# Recognizing a DUF1273 protein with a helical minibinder

The site on this target, a DUF1273 domain-containing protein from Bacillota, posed a problem of mixed chemistry. Aromatic rings lay among acidic and basic side chains, and loops presented backbone groups able to form hydrogen bonds. A partner had to cover nonpolar surface while accommodating polar groups that would otherwise be satisfied by water. All structures and binding effects described here were computed, and none was measured.

Target sequence: MDIFRVSFIGHRVVYEYRQVEEELDEVIELLHRKYGFIDFNVGRNGEFDELATQAVRRFRREWEEWCELTLVEPYPVANLDIIEKSYDSVIIPTDRKCHYKAAIGERNKWLAENCDMMVVYIKRDYGGAYKCYKYAQELGVPIMNIADNIKNNYEK

Starting binder, 64 residues: MSDISLRALPKRVYSLLKAGKSLDEIREAMIAFVEANSSPEFREENLRQVEQVLDRAAELEARR

Modelled complex:
């Protein structure tokens, strides 16, 4: 059964917090209008991941039955049984033998390989999120970078 | 007998749309799905929910 899947990837630290929240709400509404039912895939590894998760939760207040919220974790965590109650499903795509630092990179690759589109927050050309963004570009995944619509305090 | 989960209806509608089915074809498929998967006490309610989902889907498809 093929439904539209959206993966969220972004930096651990977000500086334009309110603007990112506003852009995420607009993007999610746009995607719903275009694709209808969406499976939103999120992580728990930084500020963008949390902002994306909360944006989907805001969307669900109006359209609860019109999406799924799937948590994709890099490795098993303590209290998973409690955590999974906050999501429609939880996926751990990594091997048990994977070192936990490498596991985040492998989870990120899975997110890029297993979606129809990525919504990203990429402002820097280093770090795990940036590496995943470049990987997704190599795969030809459609990408929407929230950072492109964020006004900052200086001109470049 | 089991209930149909809240998200099963729009999820299945949009899966069928992605597969290229028309909304008319999807209506027939969704009625059959409800008949096969609903307990008798929830069948009528689930059919009403199918119509609500199809109305929303028609609205979204008209605006694309």
């Amino acid at each position: 059964m093929d439904i539209f899947r959206v993966s969220f990837i972004g930096h651990r630290v977000v500086y334009e917090y309110r603007q990112v929240e506003e852009e995420l709400d607009e993007v999610i509404e746009l995607l719903h209008r275009k694709y209808g039912f969406i499976d939103f895939n999120v992580g728990r590894n930084g500020e963008f991941d949390e902002l994306a998760t909360q944006a989907v939760r805001r969307f669900r207040r109006e359209w609860e039955e019109w999406c799924e919220l799937t948590l994709v974790e890099p490795y098993p965590v303590a209290n998973l049984d409690i955590i999974e109650k906050s999501y429609d499903s939880v996926i751990i795509p990594t091997d048990r033998k994977c070192h936990y630092k490498a596991a985040i990179g492998e989870r990120n690759k899975w997110l890029a390989e297993n979606c129809d589109m990525m919504v990203v927050y990429i402002k820097r050309d280093y770090g795990g999120a940036y590496k995943c963004y470049k990987y997704a570009q190599e795969l030809g995944v459609p990408i929407m970078n929230i950072a492109d619509n964020i006004k900052n305090n200086y001109e470049k | 007998m089991s209930d149909i989960s809240l998200r099963a209806l729009p999820k299945r509608v949009y899966s069928l749309l992605k597969a290229g089915k028309s909304l008319d074809e999807i209506r027939e498929a969704m009625i059959a799905f409800v008949e096969a998967n609903s307990s008798p006490e929830f069948r009528e309610e689930n059919l009403r929910q199918v119509e609500q989902v199809l109305d929303r889907a028609a609205e979204l498809e008209a605006r694309r």

Two binder helices faced the site. Helix 1, through residues including Arg7, Pro10, Lys11 and Tyr14, lay across the target's Phe37, its amino terminus and the stretch from Glu64 to Glu68. Helix 3 brought Val53, Arg56 and Leu60 against a patch formed by the target's His32, Arg33, Trp63 and Trp66. Each mutant carried one replacement in the binder and was compared with the incumbent, the best design up to that point.

## 1. Tyr14His

Tyr14His left predicted binding essentially unchanged, and the starting design remained the incumbent. On helix 1, the tyrosine had rested against target Tyr35, Gly36, Phe37 and Trp66. Histidine kept only Phe37 but added a hydrogen bond to its backbone. Among other shifts, binder Arg56 lost its hydrogen bond to target His32 and gained a salt bridge with target Glu64. Gains and losses apparently balanced around the smaller ring.

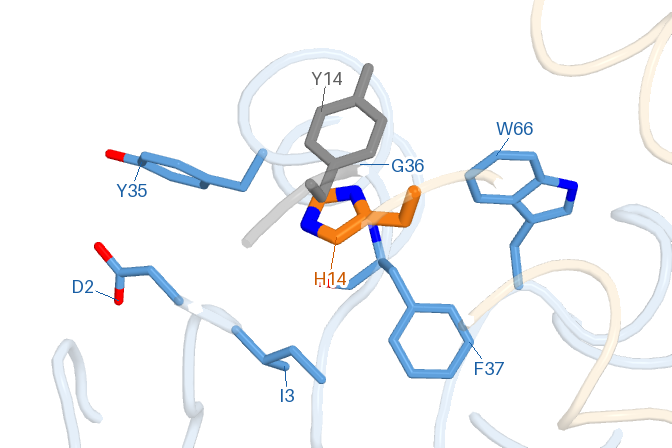
Tyr14His, with the old side chain in gray, the new one in orange, and target residues including Tyr35, Phe37 and Trp66 in blue. Here and below, any dashes link polar atoms that lie close in one sampled model; some don't hold up in repeat predictions, and the text doesn't count them.

## 2. Arg56Leu

The Arg56Leu mutant was predicted to bind much worse. From helix 3, arginine had formed a hydrogen bond with target His32 and lain against Trp63 and Trp66. The mutant could not be placed reliably, so the cause is inferred: leucine is shorter, has no flat face and cannot form a side-chain hydrogen bond.

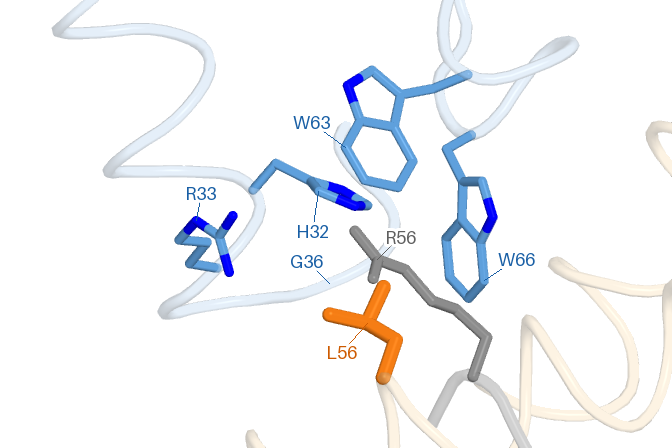
Arg56Leu beside target His32, Trp63 and Trp66.

## 3. Ser15Met

Predicted binding was reduced by Ser15Met. The serine, on helix 1, had touched target Met1, and no dependable arrangement emerged for the mutant complex. A longer, nonpolar side chain may have been hard to accommodate against the target's amino terminus.

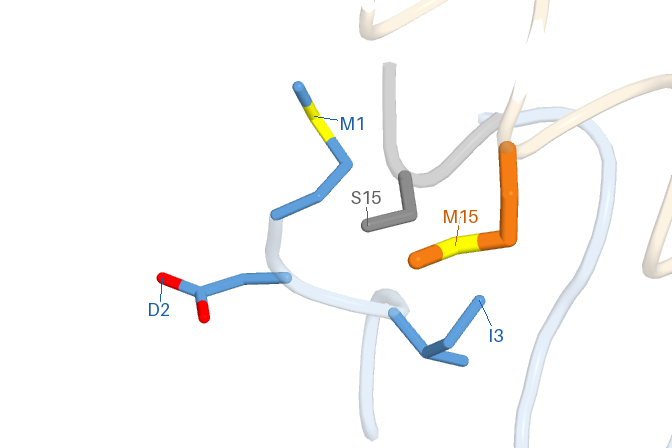
Ser15Met with target Met1, Asp2 and Ile3.

## 4. Lys11Ser

Lys11Ser came out far behind in the prediction. This helix 1 lysine had contacted target Met1, Ile3 and Phe37 while forming a salt bridge with Glu68. The mutant's placement was uncertain, but serine has neither the hydrocarbon stem nor the charged tip, and probably surrendered both kinds of interaction.

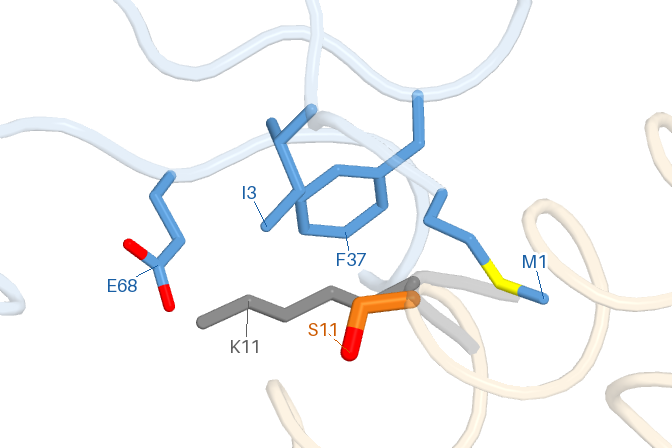
Lys11Ser among target Met1, Ile3, Phe37 and Glu68.

## 5. Tyr14Lys

Tyr14Lys was predicted to destabilize the complex severely. Tyrosine had covered target Tyr35, Gly36, Phe37 and Trp66, whereas the lysine's contacts could not be established. Since histidine had been tolerated, this surface seemed to need a flat ring more than it needed tyrosine in particular.

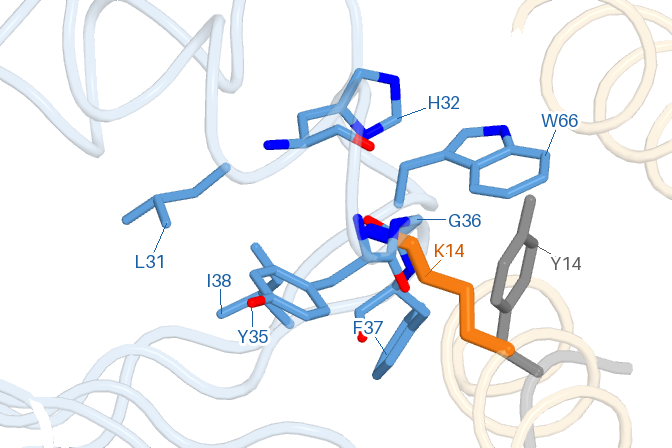
Tyr14Lys laid onto the incumbent's pose, near target Tyr35, Gly36, Phe37 and Trp66.

## 6. Val53Tyr

With Val53Tyr, predicted binding was greatly reduced. The compact valine on helix 3 had leaned on target Trp66, and the mutant yielded no trustworthy model of the complex. Aromatic rings often pair well with tryptophan, but there may have been too little room for one here.

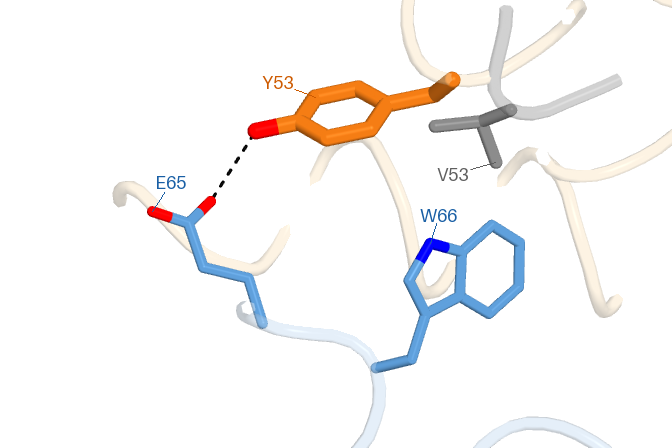
Val53Tyr next to target Glu65 and Trp66.

## 7. Arg12Tyr

The Arg12Tyr mutant was predicted to bind worse. Arginine had only grazed target Met1 from helix 1, and the mutant's binding geometry was unresolved. So slight a contact did not explain the loss.

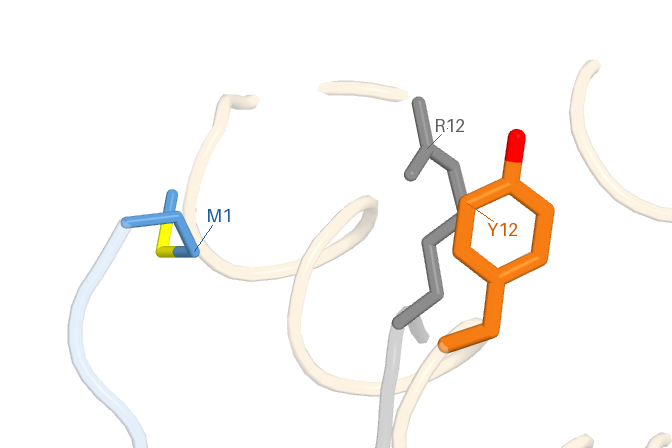
Arg12Tyr and target Met1.

## 8. Lys11Glu

Lys11Glu was predicted to destabilize the complex greatly. The replacement put an acid where lysine had paired with target Glu68 and lain along Met1, Ile3 and Phe37. No reliable structure resulted, but exchanging attraction for repulsion between carboxylates was a plausible cause.

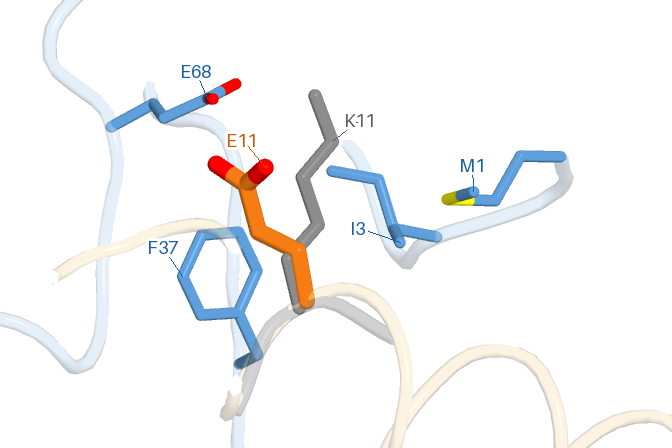
Lys11Glu superimposed on the incumbent's pose, with target Met1, Ile3, Phe37 and Glu68.

## 9. Ala57Ile

Ala57Ile fell far behind the incumbent in the prediction. The alanine on helix 3 had made only glancing contact with target Trp66, and the mutant's orientation remained in doubt. A bulky, branched side chain may have crowded the tryptophan or disturbed the binder's own helices.

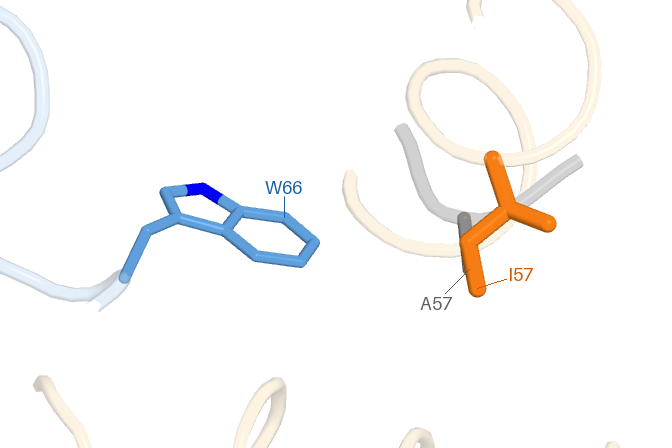
Ala57Ile beside target Trp66.

## 10. Ala57Ser

Ala57Ser came out ahead in the prediction, and this mutant became the incumbent. Like alanine, serine only brushed target Trp66, while binder Arg7 lost a hydrogen bond to the backbone of target Glu64. These contacts did not account for the gain, although the contrast with isoleucine suggested that the position suited a small residue.

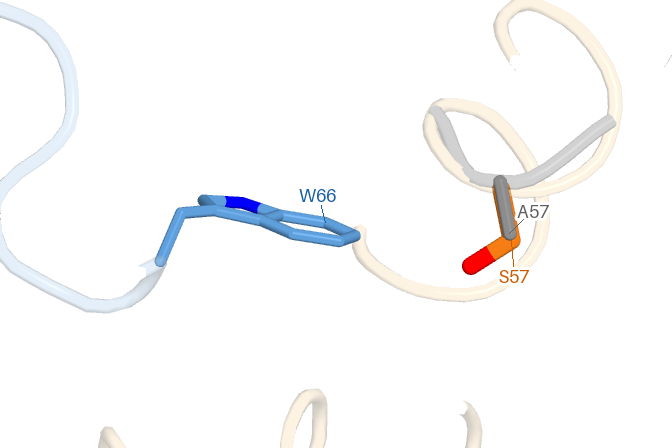
Ala57Ser beside target Trp66.

## 11. Leu60Phe

Made on the Ser57 incumbent, Leu60Phe was predicted to bind much worse. Leucine, on helix 3, had nestled against target Arg33, whose side chain offers a hydrocarbon stem as well as a charge. The mutant could not be positioned with confidence, and the larger, rigid ring may have fitted that surface poorly.

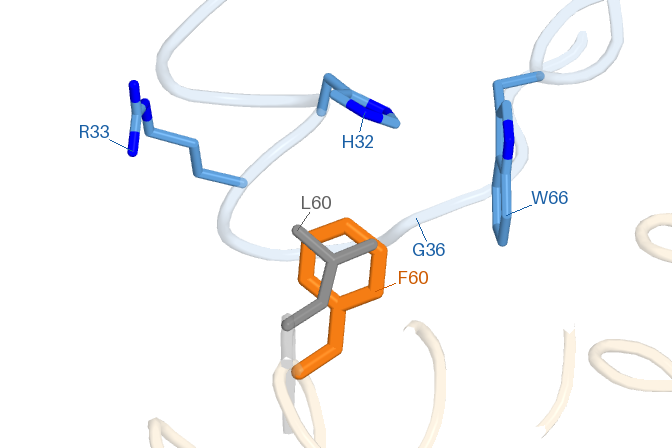
Leu60Phe with target His32, Arg33, Gly36 and Trp66.

## 12. Arg7Glu

Predicted binding was sharply reduced by Arg7Glu. The helix 1 arginine had contacted target Phe37 and Glu65 and formed a salt bridge with Asp88, though it also lay near the like charge of target Arg60. The glutamate's contacts were uncertain. Any relief near Arg60 was probably outweighed by losing the bridge and placing an acid among acids.

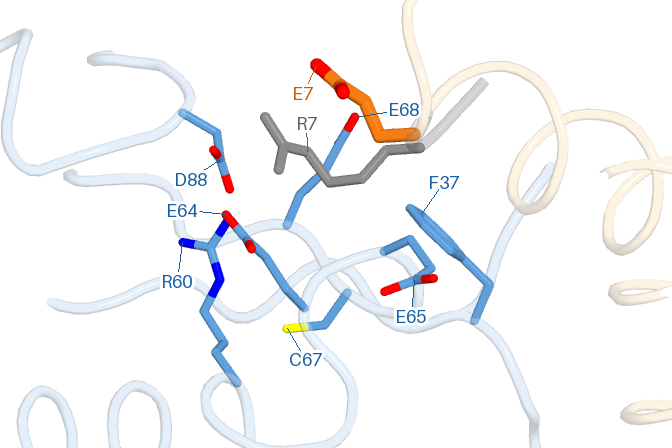
Arg7Glu laid onto the incumbent's pose, with target residues including Phe37, Arg60, Glu65 and Asp88.

## 13. Arg56Glu

The Arg56Glu mutant was predicted to bind far worse. Arginine had spanned target His32, Trp63 and Trp66, and no well-defined complex was obtained with glutamate. A carboxylate can accept hydrogen bonds, but this shorter, strongly hydrated side chain was probably a poor partner for the tryptophan rings.

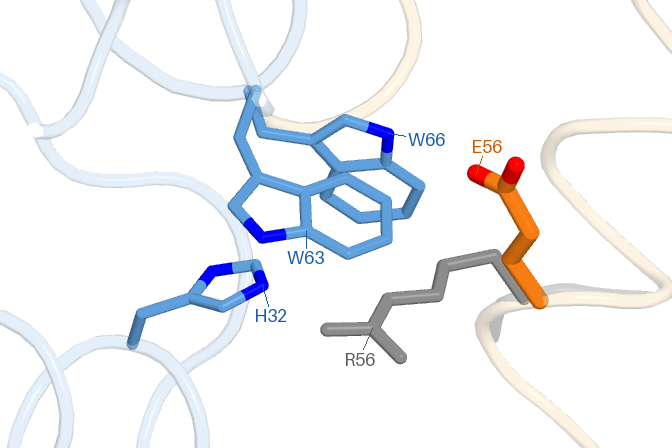
Arg56Glu superimposed on the incumbent's pose, near target His32, Trp63 and Trp66.

## 14. Lys11Arg

Lys11Arg greatly reduced predicted binding. In the incumbent, lysine had lain against target Ile3 and Phe37 and paired with Glu68. Arginine preserved the charge, yet the mutant had no convincing placement. Positive charge alone was evidently insufficient, perhaps because the broad guanidinium group could not fit where the slender lysine did.

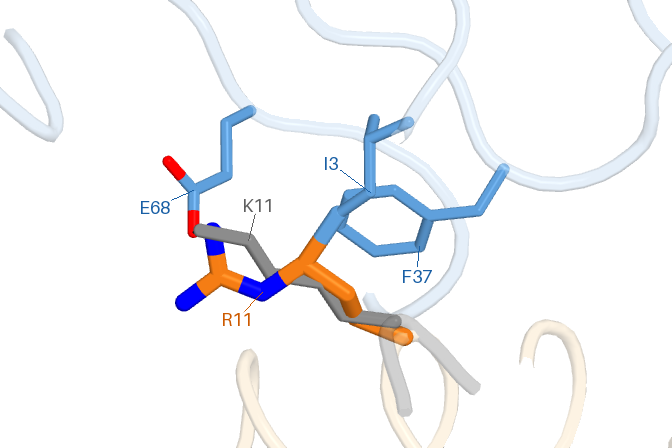
Lys11Arg among target Ile3, Phe37 and Glu68.

## 15. Leu60Ser

Leu60Ser was predicted to destabilize the complex strongly. It removed most of the nonpolar side chain that had met target Arg33, and left the binding geometry uncertain. Taken with the phenylalanine result, this suggested a need for a medium-sized aliphatic residue.

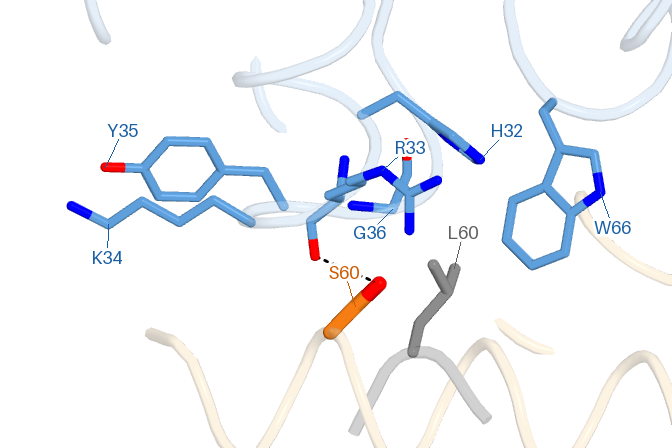
Leu60Ser with target His32 through Gly36 and Trp66.

## 16. Pro10Asn

Predicted binding was improved by Pro10Asn, which joined Ser57 in the incumbent. On helix 1, proline had rested on target Phe37, Glu65 and Trp66. Asparagine kept both aromatic contacts and formed a hydrogen bond to the Glu65 backbone, something proline's side chain cannot do.

Elsewhere, binder Arg7 gained a salt bridge with target Glu64 and a backbone hydrogen bond to Glu65, and binder Ser15 gained a hydrogen bond to the backbone of target Asp2. Binder Val53 lost its contact with target Trp66. The benefit may therefore have come from a small resettling of the interface as well as from the new amide.

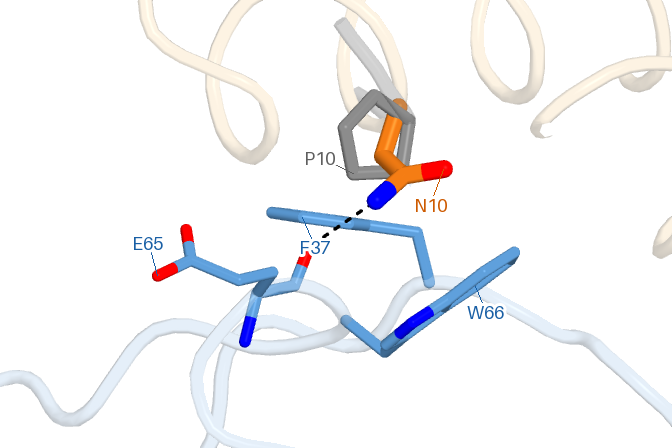
Pro10Asn against target Phe37, Glu65 and Trp66.

## 17. Arg56Tyr

The Arg56Tyr mutant was predicted to bind much better and became the incumbent, retaining Asn10 and Ser57. Tyrosine preserved arginine's hydrogen bond to target His32 and its contacts with Trp63 and Trp66, and also pressed against His32 itself. A rigid ring with a polar tip probably served this aromatic patch better than a flexible, charged chain. Neither leucine nor glutamate had combined such reach with a broad, flat face and hydrogen bonding.

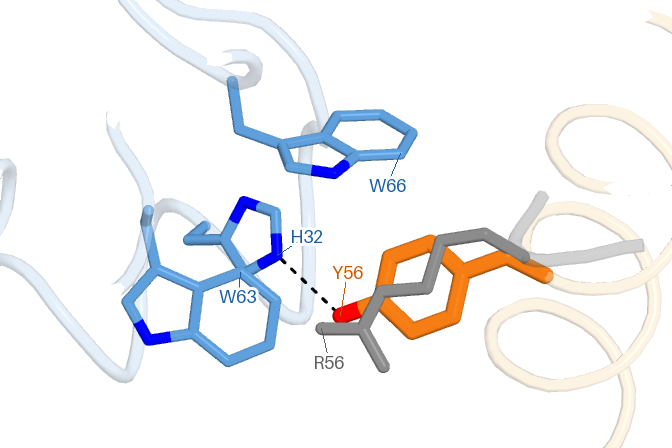
Arg56Tyr among target His32, Trp63 and Trp66.

## 18. Lys11Thr

Lys11Thr came out behind in the prediction. Threonine kept the contact with target Met1 but lost Ile3, Phe37 and the salt bridge to Glu68, presumably for lack of length and charge. A new hydrogen bond from binder Lys18 to the backbone of target Ile3 apparently did not compensate.

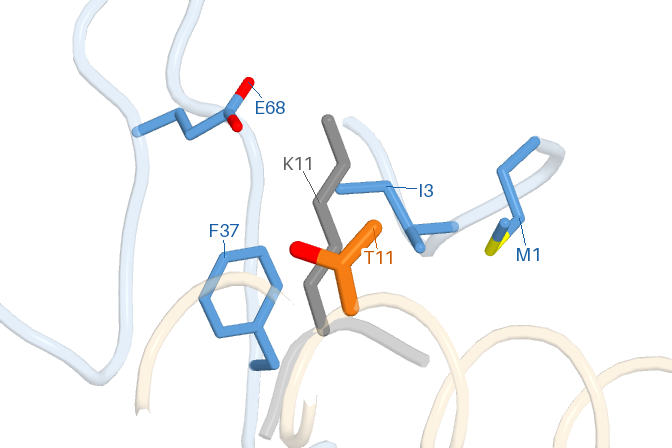
Lys11Thr with target Met1, Ile3, Phe37 and Glu68.

## 19. Leu16Met

Predicted binding was about the same with Leu16Met, and the replacement was not kept. Neither side chain made persistent contact with the target from this helix 1 position, consistent with a neutral exchange of similar nonpolar residues.

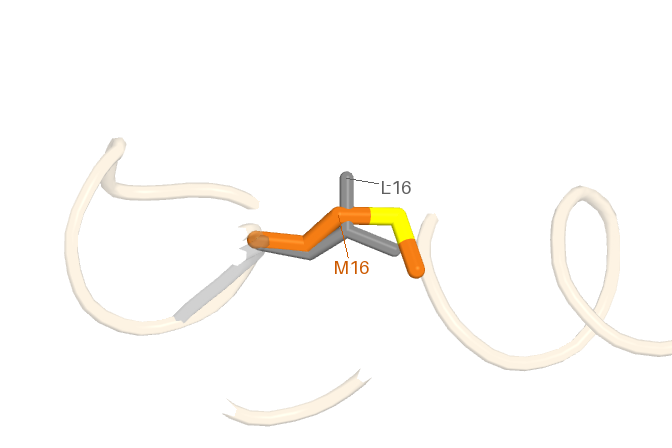
Leu16Met, with no target residue near enough to be drawn.

## The final design and the preferences of the site

The best design carried Pro10Asn, Arg56Tyr and Ala57Ser. It was predicted to bind far better than the starting binder, and its interface was modelled with confidence.

Final sequence: MSDISLRALNKRVYSLLKAGKSLDEIREAMIAFVEANSSPEFREENLRQVEQVLDYSAELEARR

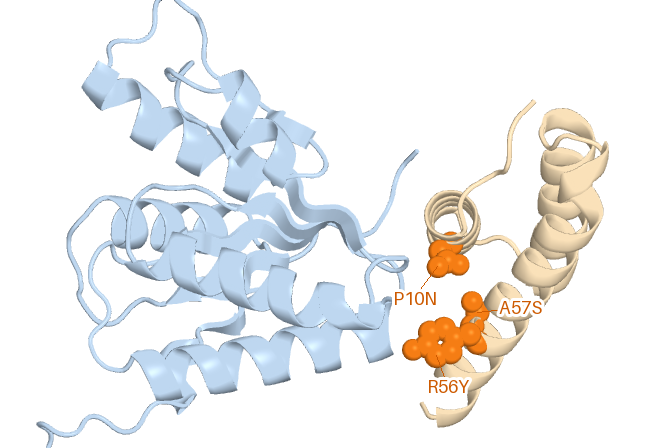
The whole final complex, with the target in pale blue, the binder in pale orange, and the side chains changed by Pro10Asn, Arg56Tyr and Ala57Ser as orange spheres.

On binder helix 1, the predictions favored side chains that combined packing around target Phe37 with a polar interaction. Arg7 paired with target Glu64 and Asp88, Asn10 bonded to the backbone of target Glu65, and Lys11 reached target Glu68. No replacement tried for Lys11 matched it, including arginine. Position 14 suited a ring, either tyrosine or histidine, and position 15 suited serine better than methionine. Binder Lys18 formed salt bridges with target Asp2 and Asp116 in the final model, but its contribution was never tested.

On helix 3, the predictions favored tyrosine at position 56, the largest single gain, against target His32, Trp63 and Trp66. They also favored a small residue at 57, with serine the best of those tried, and leucine at 60 against target Arg33. Across the binder, they weighed against acids at 7, 11 and 56, lysine at 14, tyrosine at 12, added bulk at 15, 53, 57 and 60, and shortened side chains at 11, 56 and 60.